Target, a DNA alkylation repair enzyme from an Acidobacteriota bacterium: MVAERRLGASVPDMRKIAKELGRDHKLALELWKKGIPEARILAAMIDEPEKLTEKQMEDWVKDINSWDICDQVCANLFEKNAFAWKKILDWSEREEEFVKRTAFALIACLAWHDKEAEDEKFIKLFPVIRRGAADERNFVKKAVNINLTQPKDTSAEKFKNLRSTNACRLF

Starting minibinder, 85 residues: SLGTVMLLYIVRDVLRGRKNSSPESLKKFRAVMRKELYKELDRLAEEAGPDDPEAEKRERKRRVDLYLEMLREVDEAEEAAAAAQ

The predicted pose of the binder on its target:
Amino acid sequence: MVAERRLGASVPDMRKIAKELGRDHKLALELWKKGIPEARILAAMIDEPEKLTEKQMEDWVKDINSWDICDQVCANLFEKNAFAWKKILDWSEREEEFVKRTAFALIACLAWHDKEAEDEKFIKLFPVIRRGAADERNFVKKAVNINLTQPKDTSAEKFKNLRSTNACRLF
Amino acid sequence: SLGTVMLLYIVRDVLRGRKNSSPESLKKFRAVMRKELYKELDRLAEEAGPDDPEAEKRERKRRVDLYLEMLREVDEAEEAAAAAQ
């Protein structure tokens, strides 16, 4: 984890605060600008996914520099926006380590949470995950491996089979 | 925790800087801040012991004074909002 200003607020506490504050897109934008990890996580929790633009997604993903911000932004915000599937394809090929990591974190979030997504969507991501598995950078490798452990449906079963033979050798 | 209070202080700073914060948003925020401040004061009171090191007692007093000051600010903002009705 990158050494940055940390307030010491826990994710469970931030989640409770976000629930009580309610959704507020403009407040989310201003909190993100503060550059403080907890403020950015809270921003993702209170943002309104339907108001999220591709430009905002691009700006925010470039600011992500730690795995906990990455995971919280994906789970609370990016996965709930219609551009998520498009951004996975784009970000999975990017050179920036945390942009690429975010692509794989986002796949894992969708696999876990979007039980209604068709198998075809995840089947189409298999080559993306396979190419990502070649990346030796720690944060990318760990995010790719989450996808090898996340069952979803027929696609998840296919990932489980790959995990049983390949994950042990990769780690 | 102090970190949670500090996060809320950042939220307060953002809301005070906005010219168009809705009265409803501000009221929600004041309620959240008050709730968290009382929670932290209760926790500090529960943790207090007569045999605590002097450094710990000084830090606890400092936090109590800070949280009480923040509560006064919340109360003043609530009164100002009520007067504007």

The site was mostly helical, with nonpolar target residues (L7, I17, L21, L27, I36, L42) lying among charged ones (D13, E20, D24, E30, K34). The binder's first helix covered much of it, with binder L7 resting against target L7, M14, E38, A39 and L42. Its second helix added packing and salt bridges. All structures and outcomes here were computed from models of the interface, and none was measured. Each trial mutated the best binder so far, called the parent. Residues below are the binder's unless marked as the target's.

Trial 1, R16→F/Y38→F/L66→V, was predicted to bind more tightly and became the parent. These positions, one in each helix, had no stable target contact before or after. Elsewhere, M6 came to rest on target L7 and L15 on target L27. The mutations may have adjusted how the helices sat together, but their effects could not be separated.

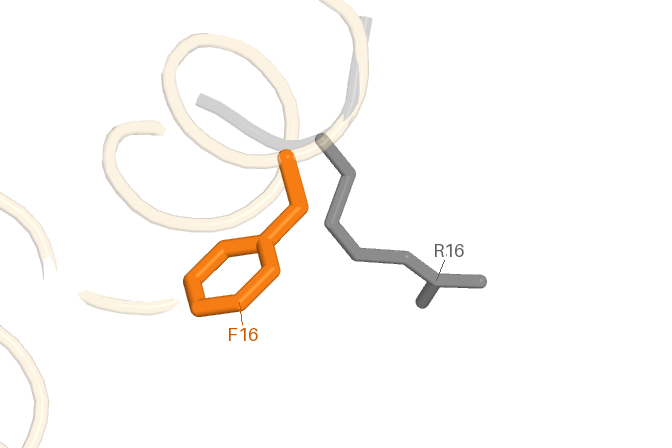
Binder R16→F, with the old side chain gray and the new one orange; target residues, blue in close-ups, are too distant to appear here. Throughout, dashed lines are the polar contacts of just the one model drawn; the text counts only contacts that most of the models share.

In trial 2, S25→A/Y67→F/V74→S, predicted affinity was much lower, and the parent stayed. Alanine gave up the faint contact of S25, in helix 2, with target D24, while positions 67 and 74 in helix 3 remained off the interface. T4 gained a hydrogen bond to target D13, but T4 and V32 both left target I17, and K35 lost its salt bridge to target E20. The cost therefore seemed indirect.

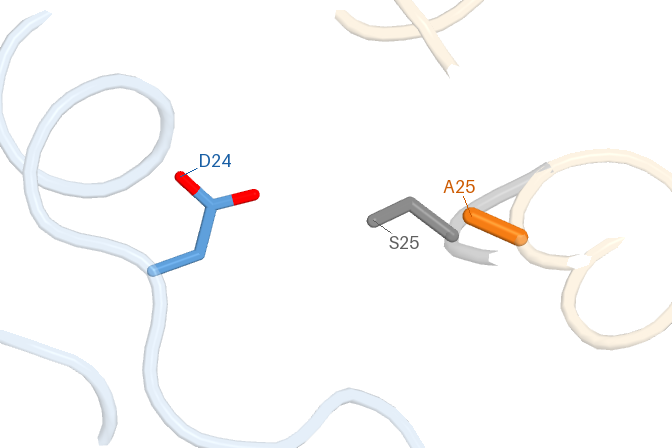
Binder S25→A beside target D24.

Trial 3 made only S25→A/Y67→F, and predicted affinity was essentially unchanged, so the pair was not kept. Neither new side chain engaged the target. The brush with target D24 appeared dispensable, and the comparison implicated V74→S in the previous loss, at least alongside these two mutations.

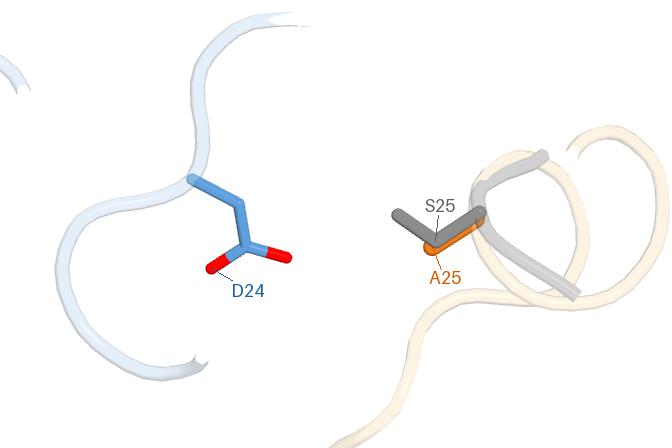
Binder S25→A in the double mutant, with target D24.

With I10→L/L15→M, trial 4 was predicted to bind more weakly and was set aside. Methionine still lay against target L27, but L10 reached only target K34, where isoleucine had also covered target I36. The salt bridge from D13 to target K34 disappeared, as did the packing of V32 on target I17. Moving the side-chain branch at position 10 may have spoiled the local fit.

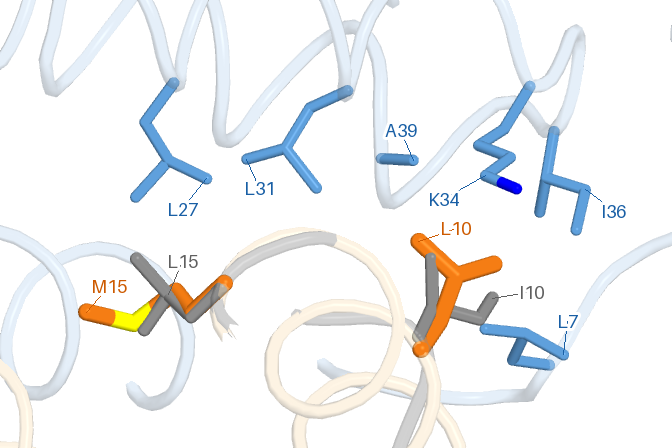
Binder I10→L/L15→M among target L7, L27, L31, K34, I36 and A39.

Trial 5 combined L8→R/V74→S; predicted affinity was higher, and both were carried forward. R8, in helix 1, kept leucine's contact with target I17 and added a salt bridge to target E20, despite approaching the positive target K16. Arginine suits such a boundary because its hydrocarbon stem can pack while its tip pairs with an acid. S74 hydrogen-bonded to target K34, where valine had made no lasting contact. The binder also shifted, taking L7 from target M14 to target I17, and T4 from target I17 to target D13. The new pose may explain why V74→S fared differently than in trial 2.

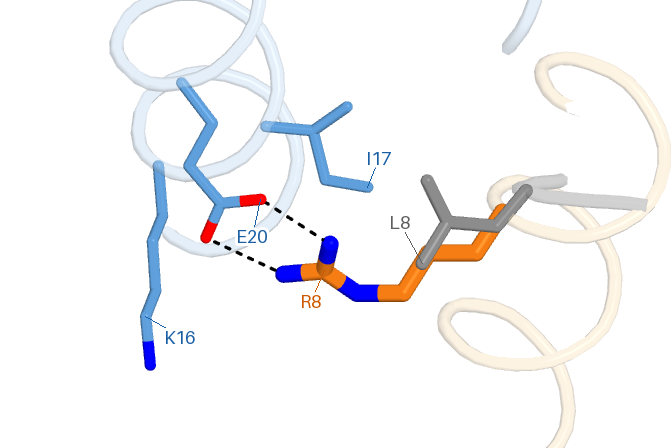
Binder L8→R with target K16, I17 and E20.

Trial 6, S21→P/P23→S/E59→S, gave far lower predicted affinity and was discarded. None of these positions engaged the target in either form, yet R62 lost hydrogen bonds to the backbone of target E4 and R6, and V66 left target L7. Moving a proline from helix 2 into the preceding loop might have disturbed the fold, but the contacts did not establish a cause.

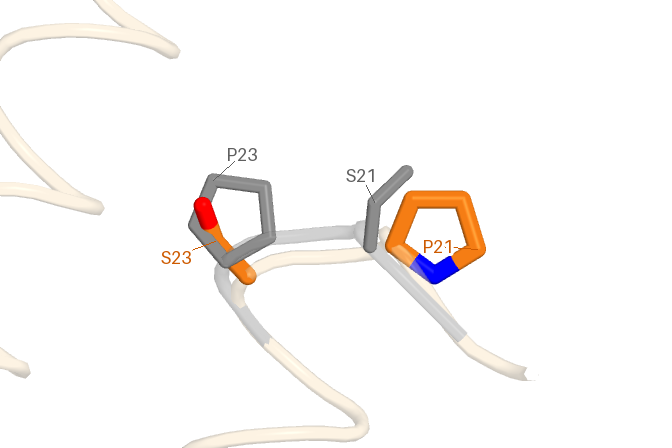
Binder S21→P/P23→S, with no target residue near enough to draw.

The L7→G/V14→Y variant of trial 7 was predicted to bind much more weakly and was dropped. It could not be placed reliably on the target. In the parent, L7 nestled among target L7, I17, E38, A39 and L42, and V14 lay against target L27 and E30. Glycine would remove the leucine's packing and loosen the helix, while tyrosine might crowd its site. Either could have been responsible.

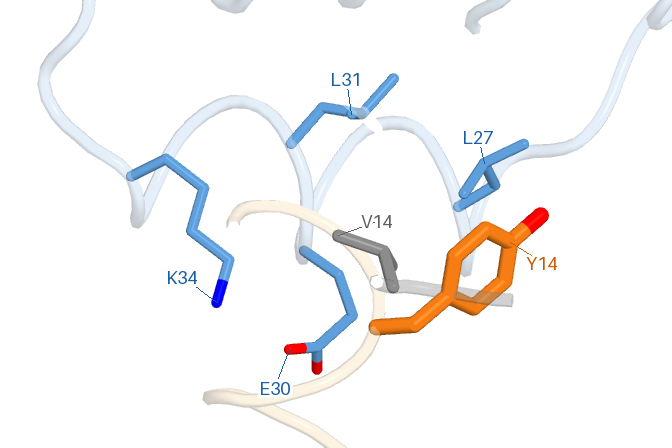
Binder V14→Y laid onto the parent's pose, near target L27, E30, L31 and K34.

In trial 8, V11→A/D13→I lowered predicted affinity sharply, leaving the parent in place. A11 still touched target L21, whereas I13 lost aspartate's marginal contact with target K34. Helix 3 traded contacts: R62 and R63 lost some with the target's N-terminal stretch, while Y67 met target L7 and E78 paired with target K34. Less nonpolar bulk at 11 and a missing charge at 13 were both plausible costs.

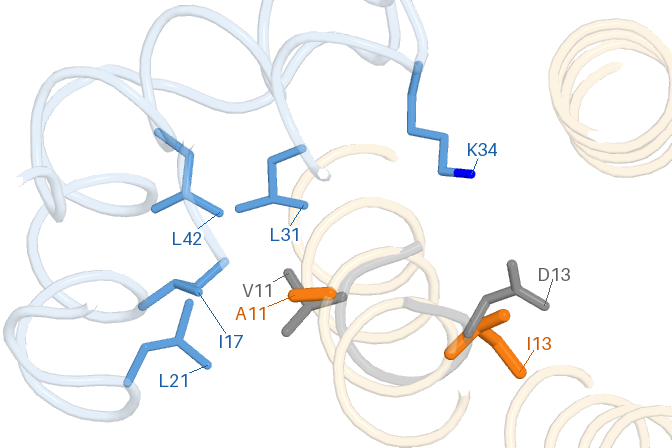
Binder V11→A/D13→I with target I17, L21, L31, K34 and L42.

Trial 9, D13→N/R62→Q, was predicted to bind far more weakly and was not retained. No dependable pose emerged. In the parent, R62 in helix 3 hydrogen-bonded to the backbone of target A3, E4 and R6, which the shorter, neutral glutamine might do less well. Asparagine also removed a negative charge near target K34, so the loss could not be assigned to one mutation.

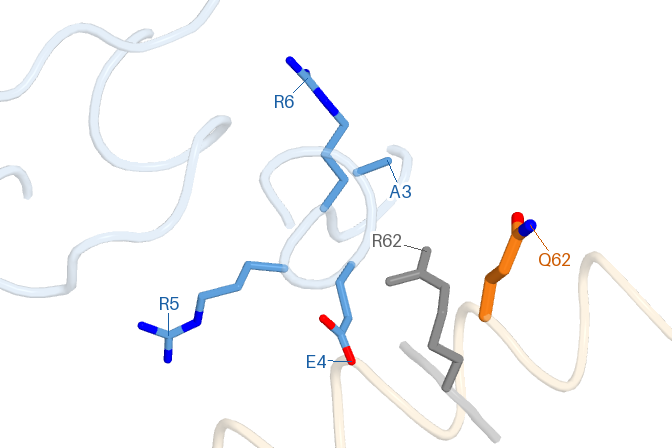
Binder R62→Q superimposed on the parent's pose, beside target A3, E4, R5 and R6.

For M70→Q/E73→K in trial 10, predicted affinity was much lower, and the parent stood. Both sit in helix 3. Methionine had lain against target K34 and I36, which the more polar glutamine only grazed. Reversing the charge at 73 removed a salt bridge to target R5, and R62 ended up near that same positive residue. Poorer packing and poorer charge matching probably both contributed.

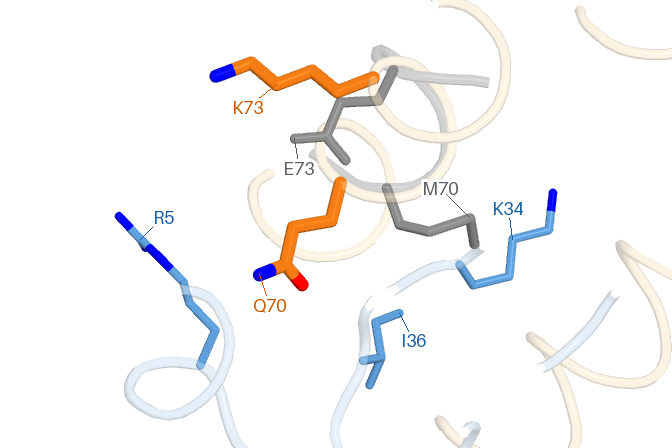
Binder M70→Q/E73→K with target R5, K34 and I36.

Trial 11 introduced L7→P/R8→V and was predicted to bind much more weakly, so it too was dropped. Its placement was too uncertain to read contacts from. Proline tends to disrupt a helix, here at a central packing position, and valine cannot replace arginine's salt bridge to target E20.

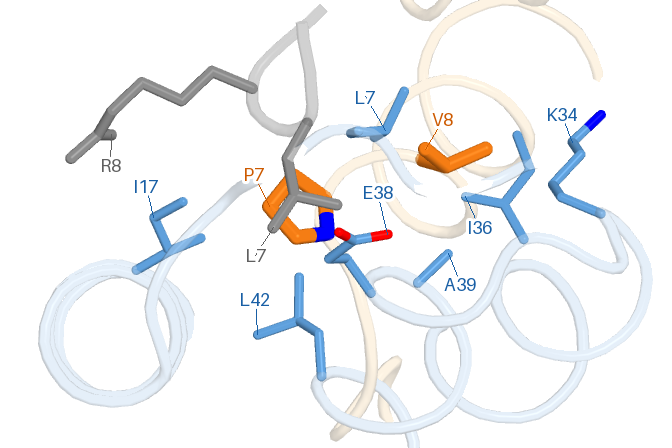
Binder L7→P/R8→V laid onto the parent's pose, with target residues including L7, I17, E38, A39 and L42.

At the same positions, trial 12 tried L7→I/R8→H, which also gave far lower predicted affinity and was rejected. I7 kept target L7, I17 and E38 but no longer reached target A39 or L42. H8 stayed on target I17 without the bridge to target E20. Shape and reach thus appeared to matter here, beyond simple hydrophobicity.

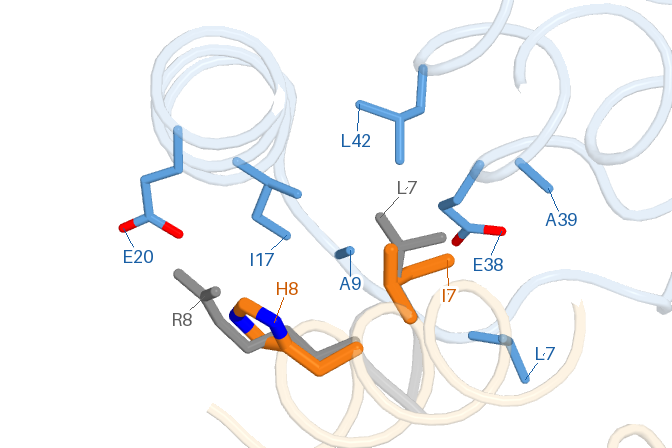
Binder L7→I/R8→H among target L7, I17, E20, E38, A39 and L42.

Trial 13, L41→A/Y67→F, was predicted to bind more tightly and became the parent. Position 41 in helix 2 stayed off the interface. F67 settled against target L7, a nonpolar partner suited to a ring without a hydroxyl. R18 gained a salt bridge to target E30, M70 met target R5, and S74 bonded to the backbone of target K34. Y67→F had brought no gain in trial 3, so any benefit probably depended on the shifted pose or the accompanying mutation. R62 again lost its bonds to target E4 and R6, suggesting that this loss alone did not explain the earlier setbacks.

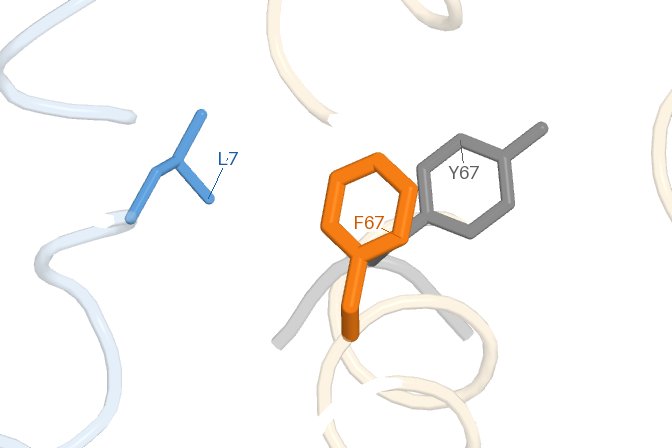
Binder Y67→F beside target L7.

With D51→E/R60→M in trial 14, predicted affinity was higher, and both mutations were kept. Neither position 51, in a loop, nor 60, in helix 3, held a target contact before or after. I10 picked up packing on target I36, while R30 came near the like-charged target K34. These mixed, indirect changes did not clearly explain the gain.

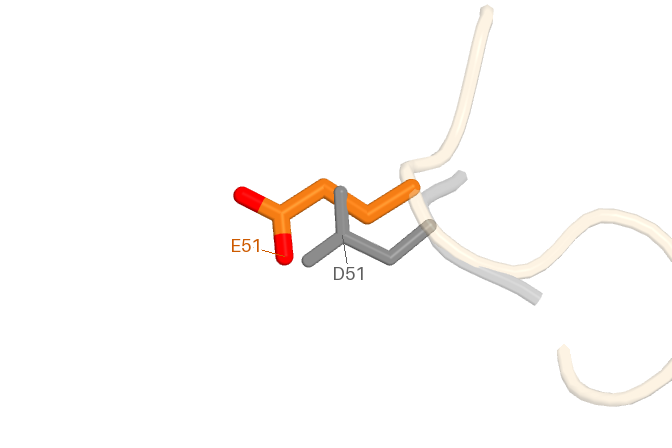
Binder D51→E, with no target residue within drawing range.

Trial 15, T4→A/I10→V, left predicted affinity about level, and the parent was retained. A4 still touched target D13 but could not hydrogen-bond to it, a role that S1 took up, perhaps in compensation. The smaller V10 only skimmed target L31, K34, I36 and A39, with no evident net cost.

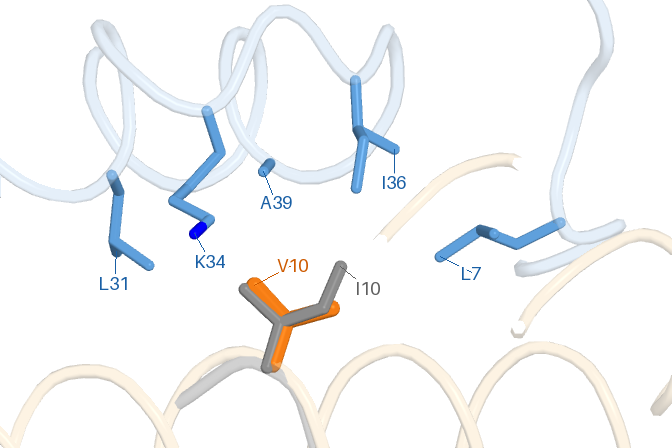
Binder I10→V with target L7, L31, K34, I36 and A39.

In trial 16, I10→W/R18→Q was predicted to bind far more weakly and was not adopted. Tryptophan spread over target L7, K34 and I36, but binder L7 lost target A39 and S74 lost its bond to the backbone of target K34, which suggested crowding. Q18 packed against and hydrogen-bonded to target E30, but gave up arginine's salt bridges to target D24 and E30.

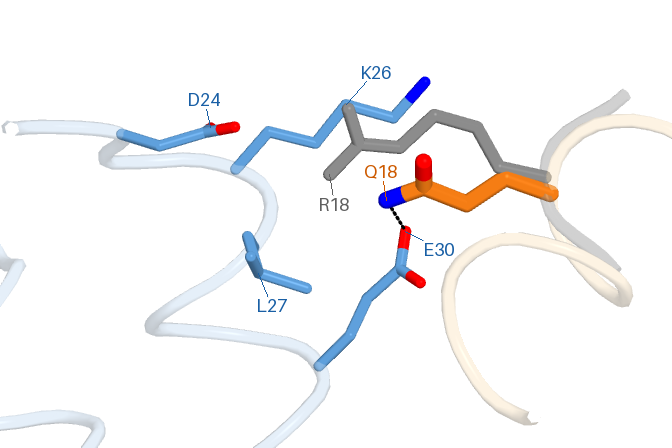
Binder R18→Q with target D24, K26, L27 and E30.

The best design came from trial 14. It carried L8→R/R16→F/Y38→F/L41→A/D51→E/R60→M/L66→V/Y67→F/V74→S and was predicted to bind far more tightly than the start, with a confidently modelled interface.

Final sequence: SLGTVMLRYIVRDVLFGRKNSSPESLKKFRAVMRKELFKEADRLAEEAGPEDPEAEKREMKRRVDVFLEMLRESDEAEEAAAAAQ

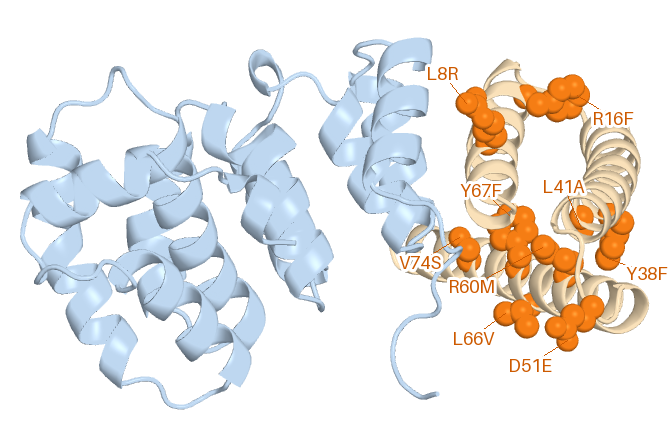
The final complex, with the target pale blue, the binder pale orange and side chains that differ from the start as orange spheres.

Against this target, the predictions favored a first helix with a nonpolar face and charged edges. Leucine at 7 fitted among target L7, I17, E38, A39 and L42, supported by isoleucine or valine at 10 and by V11, V14 and L15. Around them, R8 paired with target E20, D13 with target K34, and R18 with target D24 and E30. On helix 3, they favored nonpolar F67 and M70 against target L7 and I36, acidic E73 and D75 facing target R5 and K34, and a small hydrogen-bonding serine at 74.

The predictions disfavored variants that replaced L7, put large aromatics at 10 or 14, removed those charge pairs, or moved the proline near the start of helix 2. Because mutations came in groups, these preferences remained inferences, and those at 67 and 74 seemed to depend on the rest of the binder.